# Nanobody swaps against a ribbon-helix-helix antitoxin

The target was a ribbon-helix-helix domain antitoxin from an FCB group bacterium.

Target sequence: MNKQMKYLVEGITKDIIAYLMEDNRCDLSTALKEFYNSETFAKLSDESTGLYIESSAYVYEMLKGELKFGEI

Starting nanobody, numbered sequentially: QVQLVESGGGLVQAGGSLRLSCAASGSTFGWVAVGWYRQAPGKQRELVAAITSFGLPFYADSVKGRFTISRDNAKNTVYLQMNSLKPGDTAVYYCNLLQIRNGKLREYWGQGTQVTVSS

All structures and binding outcomes here were computed, not measured.

## CDR2 and the surface around target Leu28

With aspartate in place of Phe54 and glutamate in place of Phe58, predicted binding fell sharply. Binder Phe54 had rested against target Met1, Lys6 and Val9, and Phe58 against target Ile17, Leu28 and Leu32. The mutant could not be placed reliably. Charges probably suited these largely greasy surfaces poorly, though neither swap was tested alone.

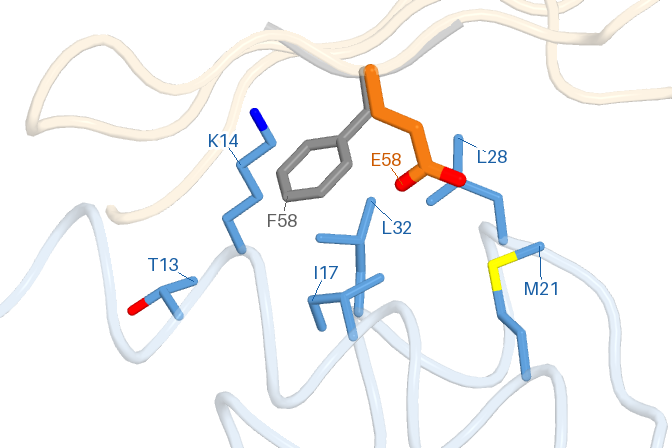
Glutamate (orange) in place of Phe58 (gray), overlaid on the earlier pose near target Ile17, Leu28 and Leu32 (blue). In every panel, a dashed line is a polar contact in that particular model; the description keeps to bonds found in a majority of the models.

In silico, asparagine in place of Val32 with tryptophan in place of Phe58 lowered affinity. Binder Val32 had touched target Tyr36, and again no convincing complex emerged. Either the polar amide or the larger ring could have been responsible.

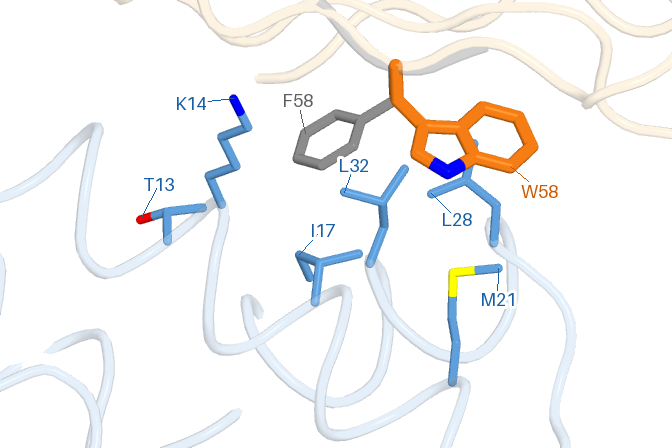
Tryptophan at 58, overlaid on the earlier pose near target Ile17, Leu28 and Leu32.

Serine in place of Phe58 looked about neutral for predicted binding and was not kept. Serine reached only target Leu28, but the binder shifted, bringing its Thr52 against target Leu32 and its Phe54 against target Lys14. The new contacts may have made up for the missing ring.

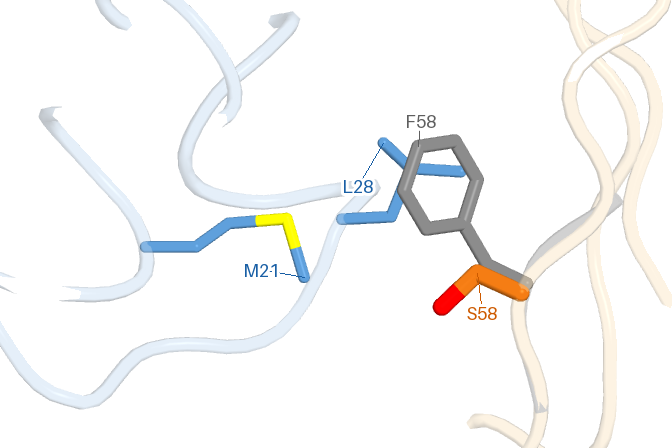
Serine at 58 near target Met21 and Leu28, with the old binder overlaid on the new pose.

## CDR3 beside target Lys33

With arginine in place of Leu98, modelled binding dropped steeply, and no dependable pose was found. The leucine had lain against target Lys33, which also formed a salt bridge with binder Glu107. Arginine plausibly gave up a nonpolar contact while setting like charges together.

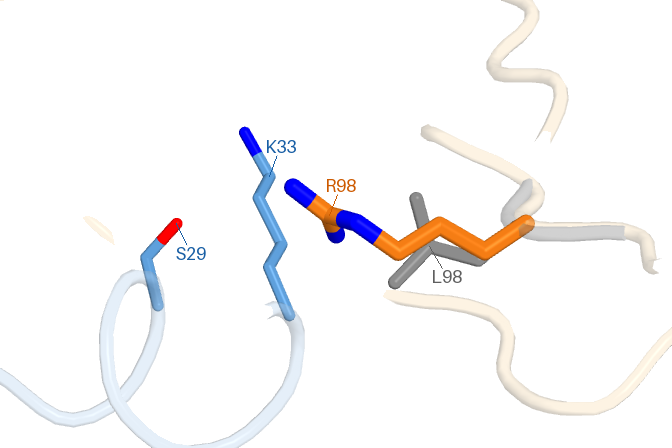
Arginine at 98, overlaid on the earlier pose near target Ser29 and Lys33.

Computed affinity also declined greatly for isoleucine in place of Phe54 with glutamate in place of Leu98. An acid might have paired with target Lys33, but the mutant had no trustworthy placement. Losing the leucine could explain both results at 98, although the swap at 54 clouded this one.

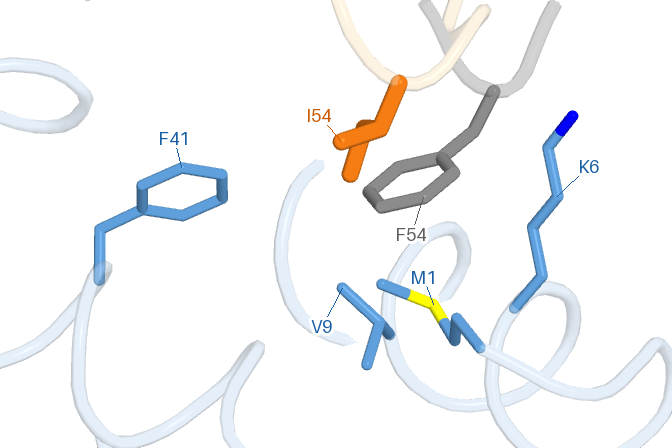
Isoleucine at 54 near target Met1, Lys6, Val9 and Phe41.

## The loops around target Tyr36 and Phe41

Valine in place of Ala33 with aspartate in place of Ser53 appeared to help predicted binding greatly, and this mutant became the best design so far. Alanine had only grazed target Tyr36, whereas valine sat against it. Neither residue at 53 made steady contact. Binder Trp31 now settled against target Met1, Val9 and Phe41, while binder Val32 left Tyr36, Phe54 left Val9, and Tyr37 lost its hydrogen bond to target Ser29. Burying the tryptophan probably outweighed those losses, but neither swap could be credited alone.

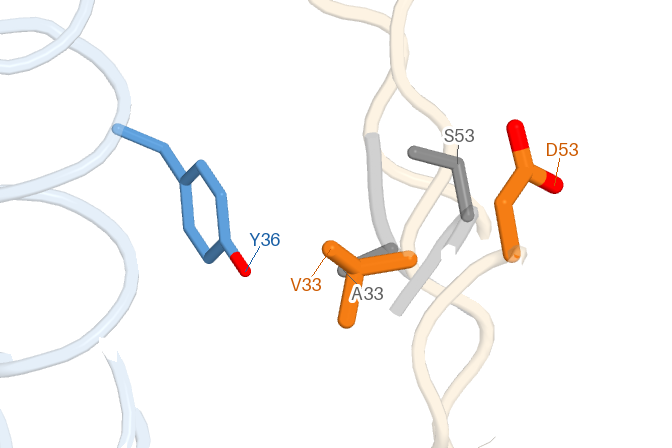
Valine at 33 and aspartate at 53, with target Tyr36.

With asparagine in place of Gly55 and leucine in place of Ile100, predicted binding went down. Position 55 only brushed target Glu10 either way. Isoleucine had spanned target Tyr36 and Phe41, but leucine reached only Phe41, suggesting that branching mattered here. Losing glycine's flexibility may also have contributed.

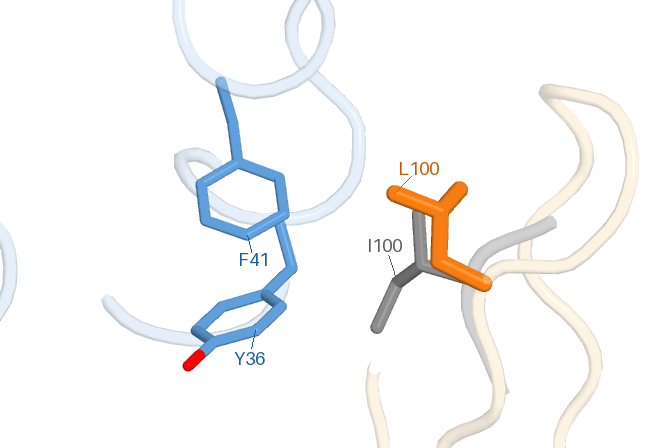
Leucine at 100 near target Tyr36 and Phe41.

Modelled affinity fell far below the best design so far for tyrosine in place of Phe58 with valine in place of Ile100. Tyrosine kept the ring's contacts with target Lys14, Ile17, Leu28 and Leu32, and valine still met target Tyr36 and Phe41. The contacts therefore did not explain the loss.

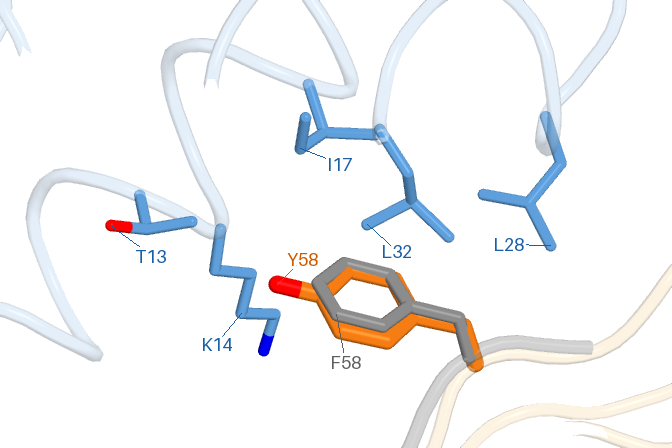
Tyrosine at 58 near target Lys14, Ile17, Leu28 and Leu32.

Asparagine in place of Trp31 with tryptophan in place of Val33 seemed to hurt predicted binding badly. Asparagine held none of the old ring's contacts with target Met1, Val9, Phe41 and Ser45. The binder shifted, and its new tryptophan lay against target Thr13, Ile17, Leu28 and Leu32 instead of Tyr36, while binder Phe58 lost Leu28. The bulkier residue may have competed for Phe58's site.

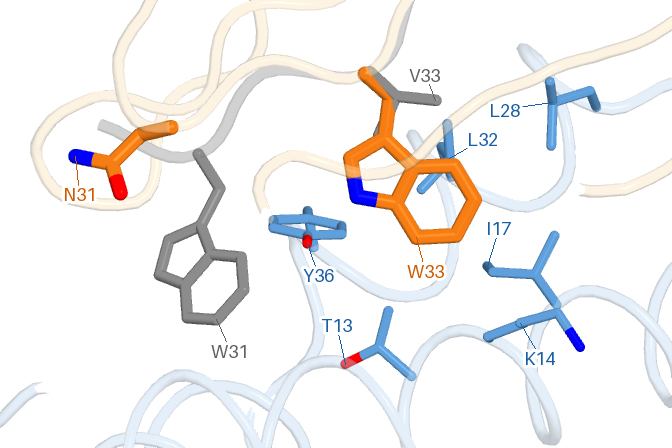
Tryptophan at 33 and asparagine at 31, with target Ile17, Leu28, Leu32 and Tyr36 and the old binder overlaid on the new pose.

## CDR2 along target Lys6, Glu10 and Lys14

With histidine in place of Phe54 and asparagine in place of Leu56, expected binding weakened considerably. Histidine still touched target Lys6 and Glu10, but the backbone hydrogen bond to Glu10 was gone. Asparagine made its own hydrogen bond to Glu10 while losing leucine's contact with target Lys14. The new bond apparently did not repay those losses.

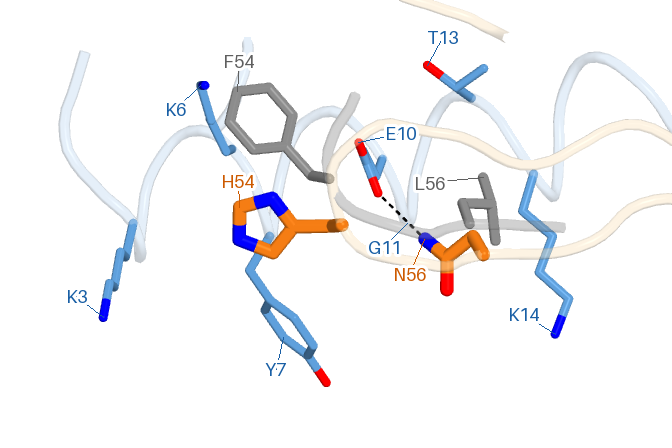
Histidine at 54 and asparagine at 56 near target Lys6, Glu10 and Lys14.

In silico, arginine in place of Gly55 with glutamate in place of Phe58 reduced affinity heavily. Arginine might have reached target Glu10, which glycine only skimmed, but no credible complex formed. As before, an acid at 58 probably suited the hydrophobic patch poorly.

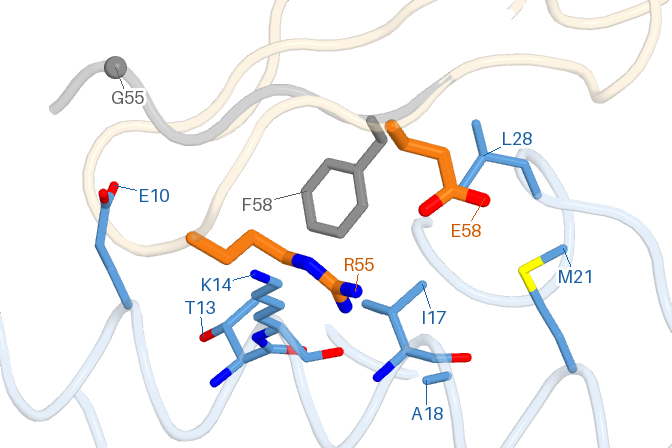
Glutamate at 58 and arginine at 55, overlaid on the earlier pose near target Glu10, Lys14, Ile17 and Leu28.

Leucine in place of Phe58 appeared to weaken predicted binding. It kept target Lys14 and Leu28 but lost Ile17 and Leu32, and binder Leu105 came away from target Tyr36. Leucine seemed too small to cover the patch.

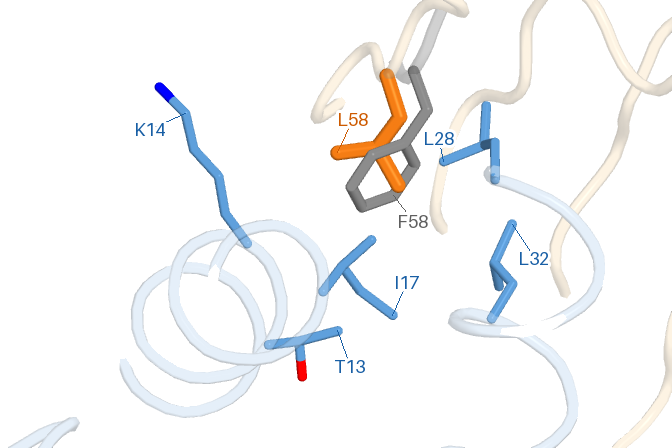
Leucine at 58 near target Lys14, Ile17, Leu28 and Leu32.

With valine in place of Phe58, predicted binding fell a long way, and the pose became uncertain. Valine presumably covered even less of the patch. Size was not the whole story, however, since serine had been tolerated in the starting design, with a shifted pose.

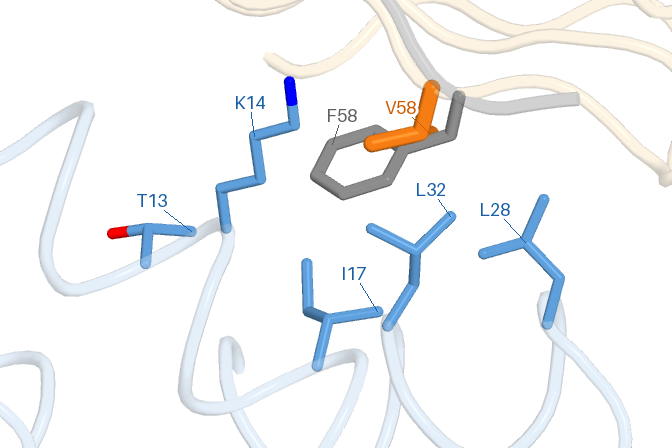
Valine at 58 near target Lys14, Ile17, Leu28 and Leu32.

Computed affinity declined sharply for aspartate in place of Thr52 with tyrosine in place of Phe58. Threonine had hydrogen-bonded to target Glu10. Both new residues bonded to target Tyr36 instead, and binder Trp31 lost target Met1, Val9 and Phe41. Repulsion between the aspartate and Glu10 may have contributed, though tyrosine had also featured in an earlier loss.

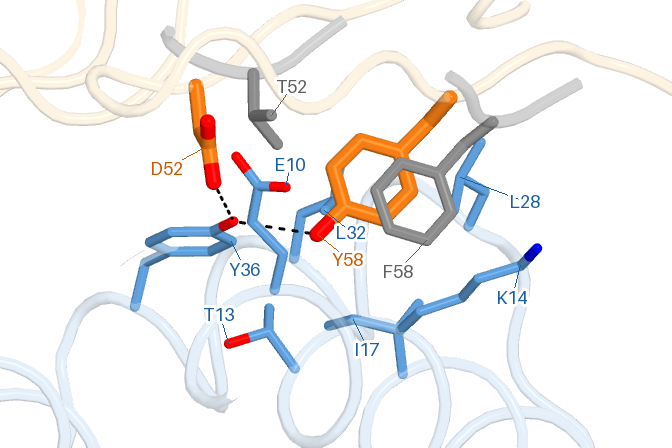
Tyrosine at 58 and aspartate at 52 near target Glu10, Leu28, Leu32 and Tyr36.

Aspartate in place of both Val33 and Leu56 looked very damaging to predicted binding. Binder Asp33 met target Leu32 instead of Tyr36, and Asp56 held neither target Glu10 nor Lys14. The pose shifted, Trp31 again lost its hydrophobic partners, and binder Asp53 ended up near the like charge of Glu10. Both positions seemed to prefer nonpolar side chains.

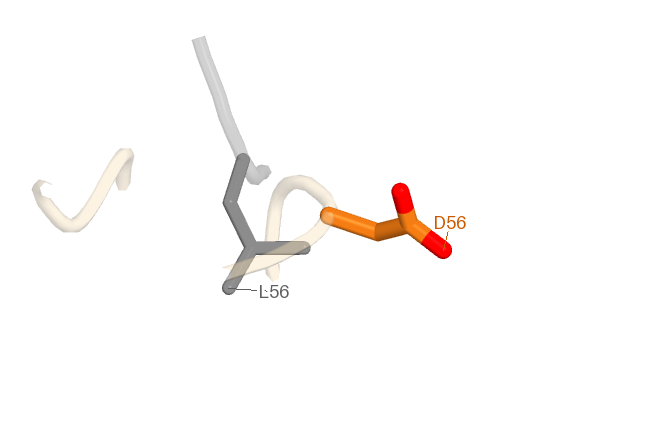
Aspartate at 56, with the old binder overlaid on the new pose and no target residue close enough to draw.

With glycine in place of Phe54, predicted binding went up, and the swap was kept. The ring's contacts with target Lys6 and Glu10 disappeared, but the backbone hydrogen bond to Glu10 survived, and binder Asp53 gained a salt bridge with Lys6. Removing the side chain may have freed room for that pairing. The earlier losses involving position 54 had all included a second swap, so they had never shown that the ring was needed.

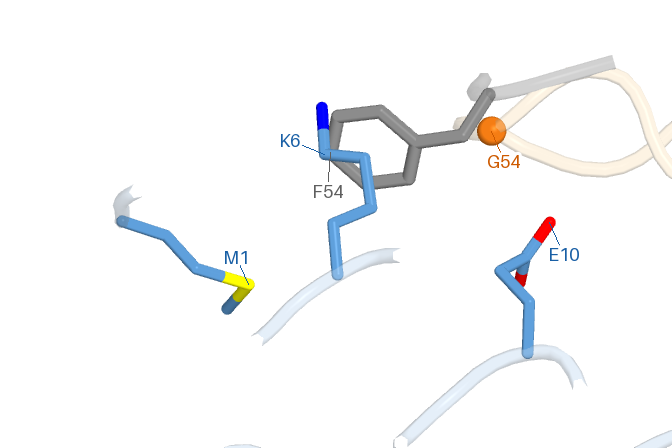
Glycine at 54 near target Met1, Lys6 and Glu10.

## The whole interface

That last mutant was the best overall, carrying Val33, Asp53 and Gly54. Its interface was modelled with confidence, and its predicted binding was far better than the starting nanobody's.

Final sequence: QVQLVESGGGLVQAGGSLRLSCAASGSTFGWVVVGWYRQAPGKQRELVAAITDGGLPFYADSVKGRFTISRDNAKNTVYLQMNSLKPGDTAVYYCNLLQIRNGKLREYWGQGTQVTVSS

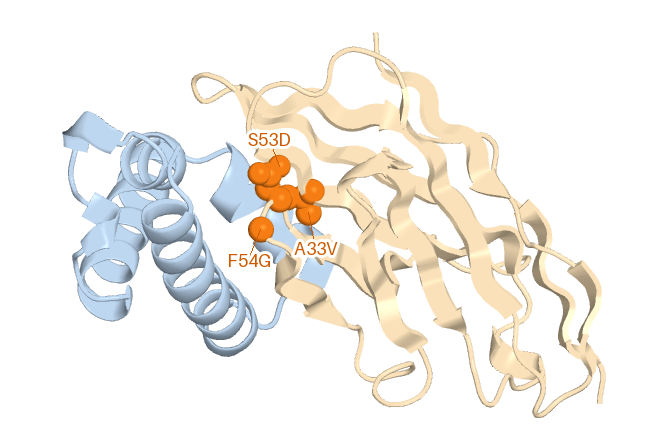
The final complex, with the target pale blue, the binder pale orange and the side chains changed from the start as orange spheres.

The predictions favored broad hydrophobic coverage. Binder Trp31 covered target Met1, Val9 and Phe41, Phe58 spanned target Lys14, Ile17, Leu28 and Leu32, and the compact, branched Val33 and Ile100 met target Tyr36. Leucines at 56 and 98 lay against target Lys14 and Lys33.

They also favored specific polar partners: binder Thr52 and the Gly54 backbone for target Glu10, binder Asp53 for target Lys6, and binder Glu107 for target Lys33. The clearest things to avoid were arginine at 98 and smaller aliphatic residues at 58. On the weaker evidence of paired swaps, the predictions also disfavored acids at 33, 52, 56, 58 and 98, bulk at 33, and changes that dislodged Trp31.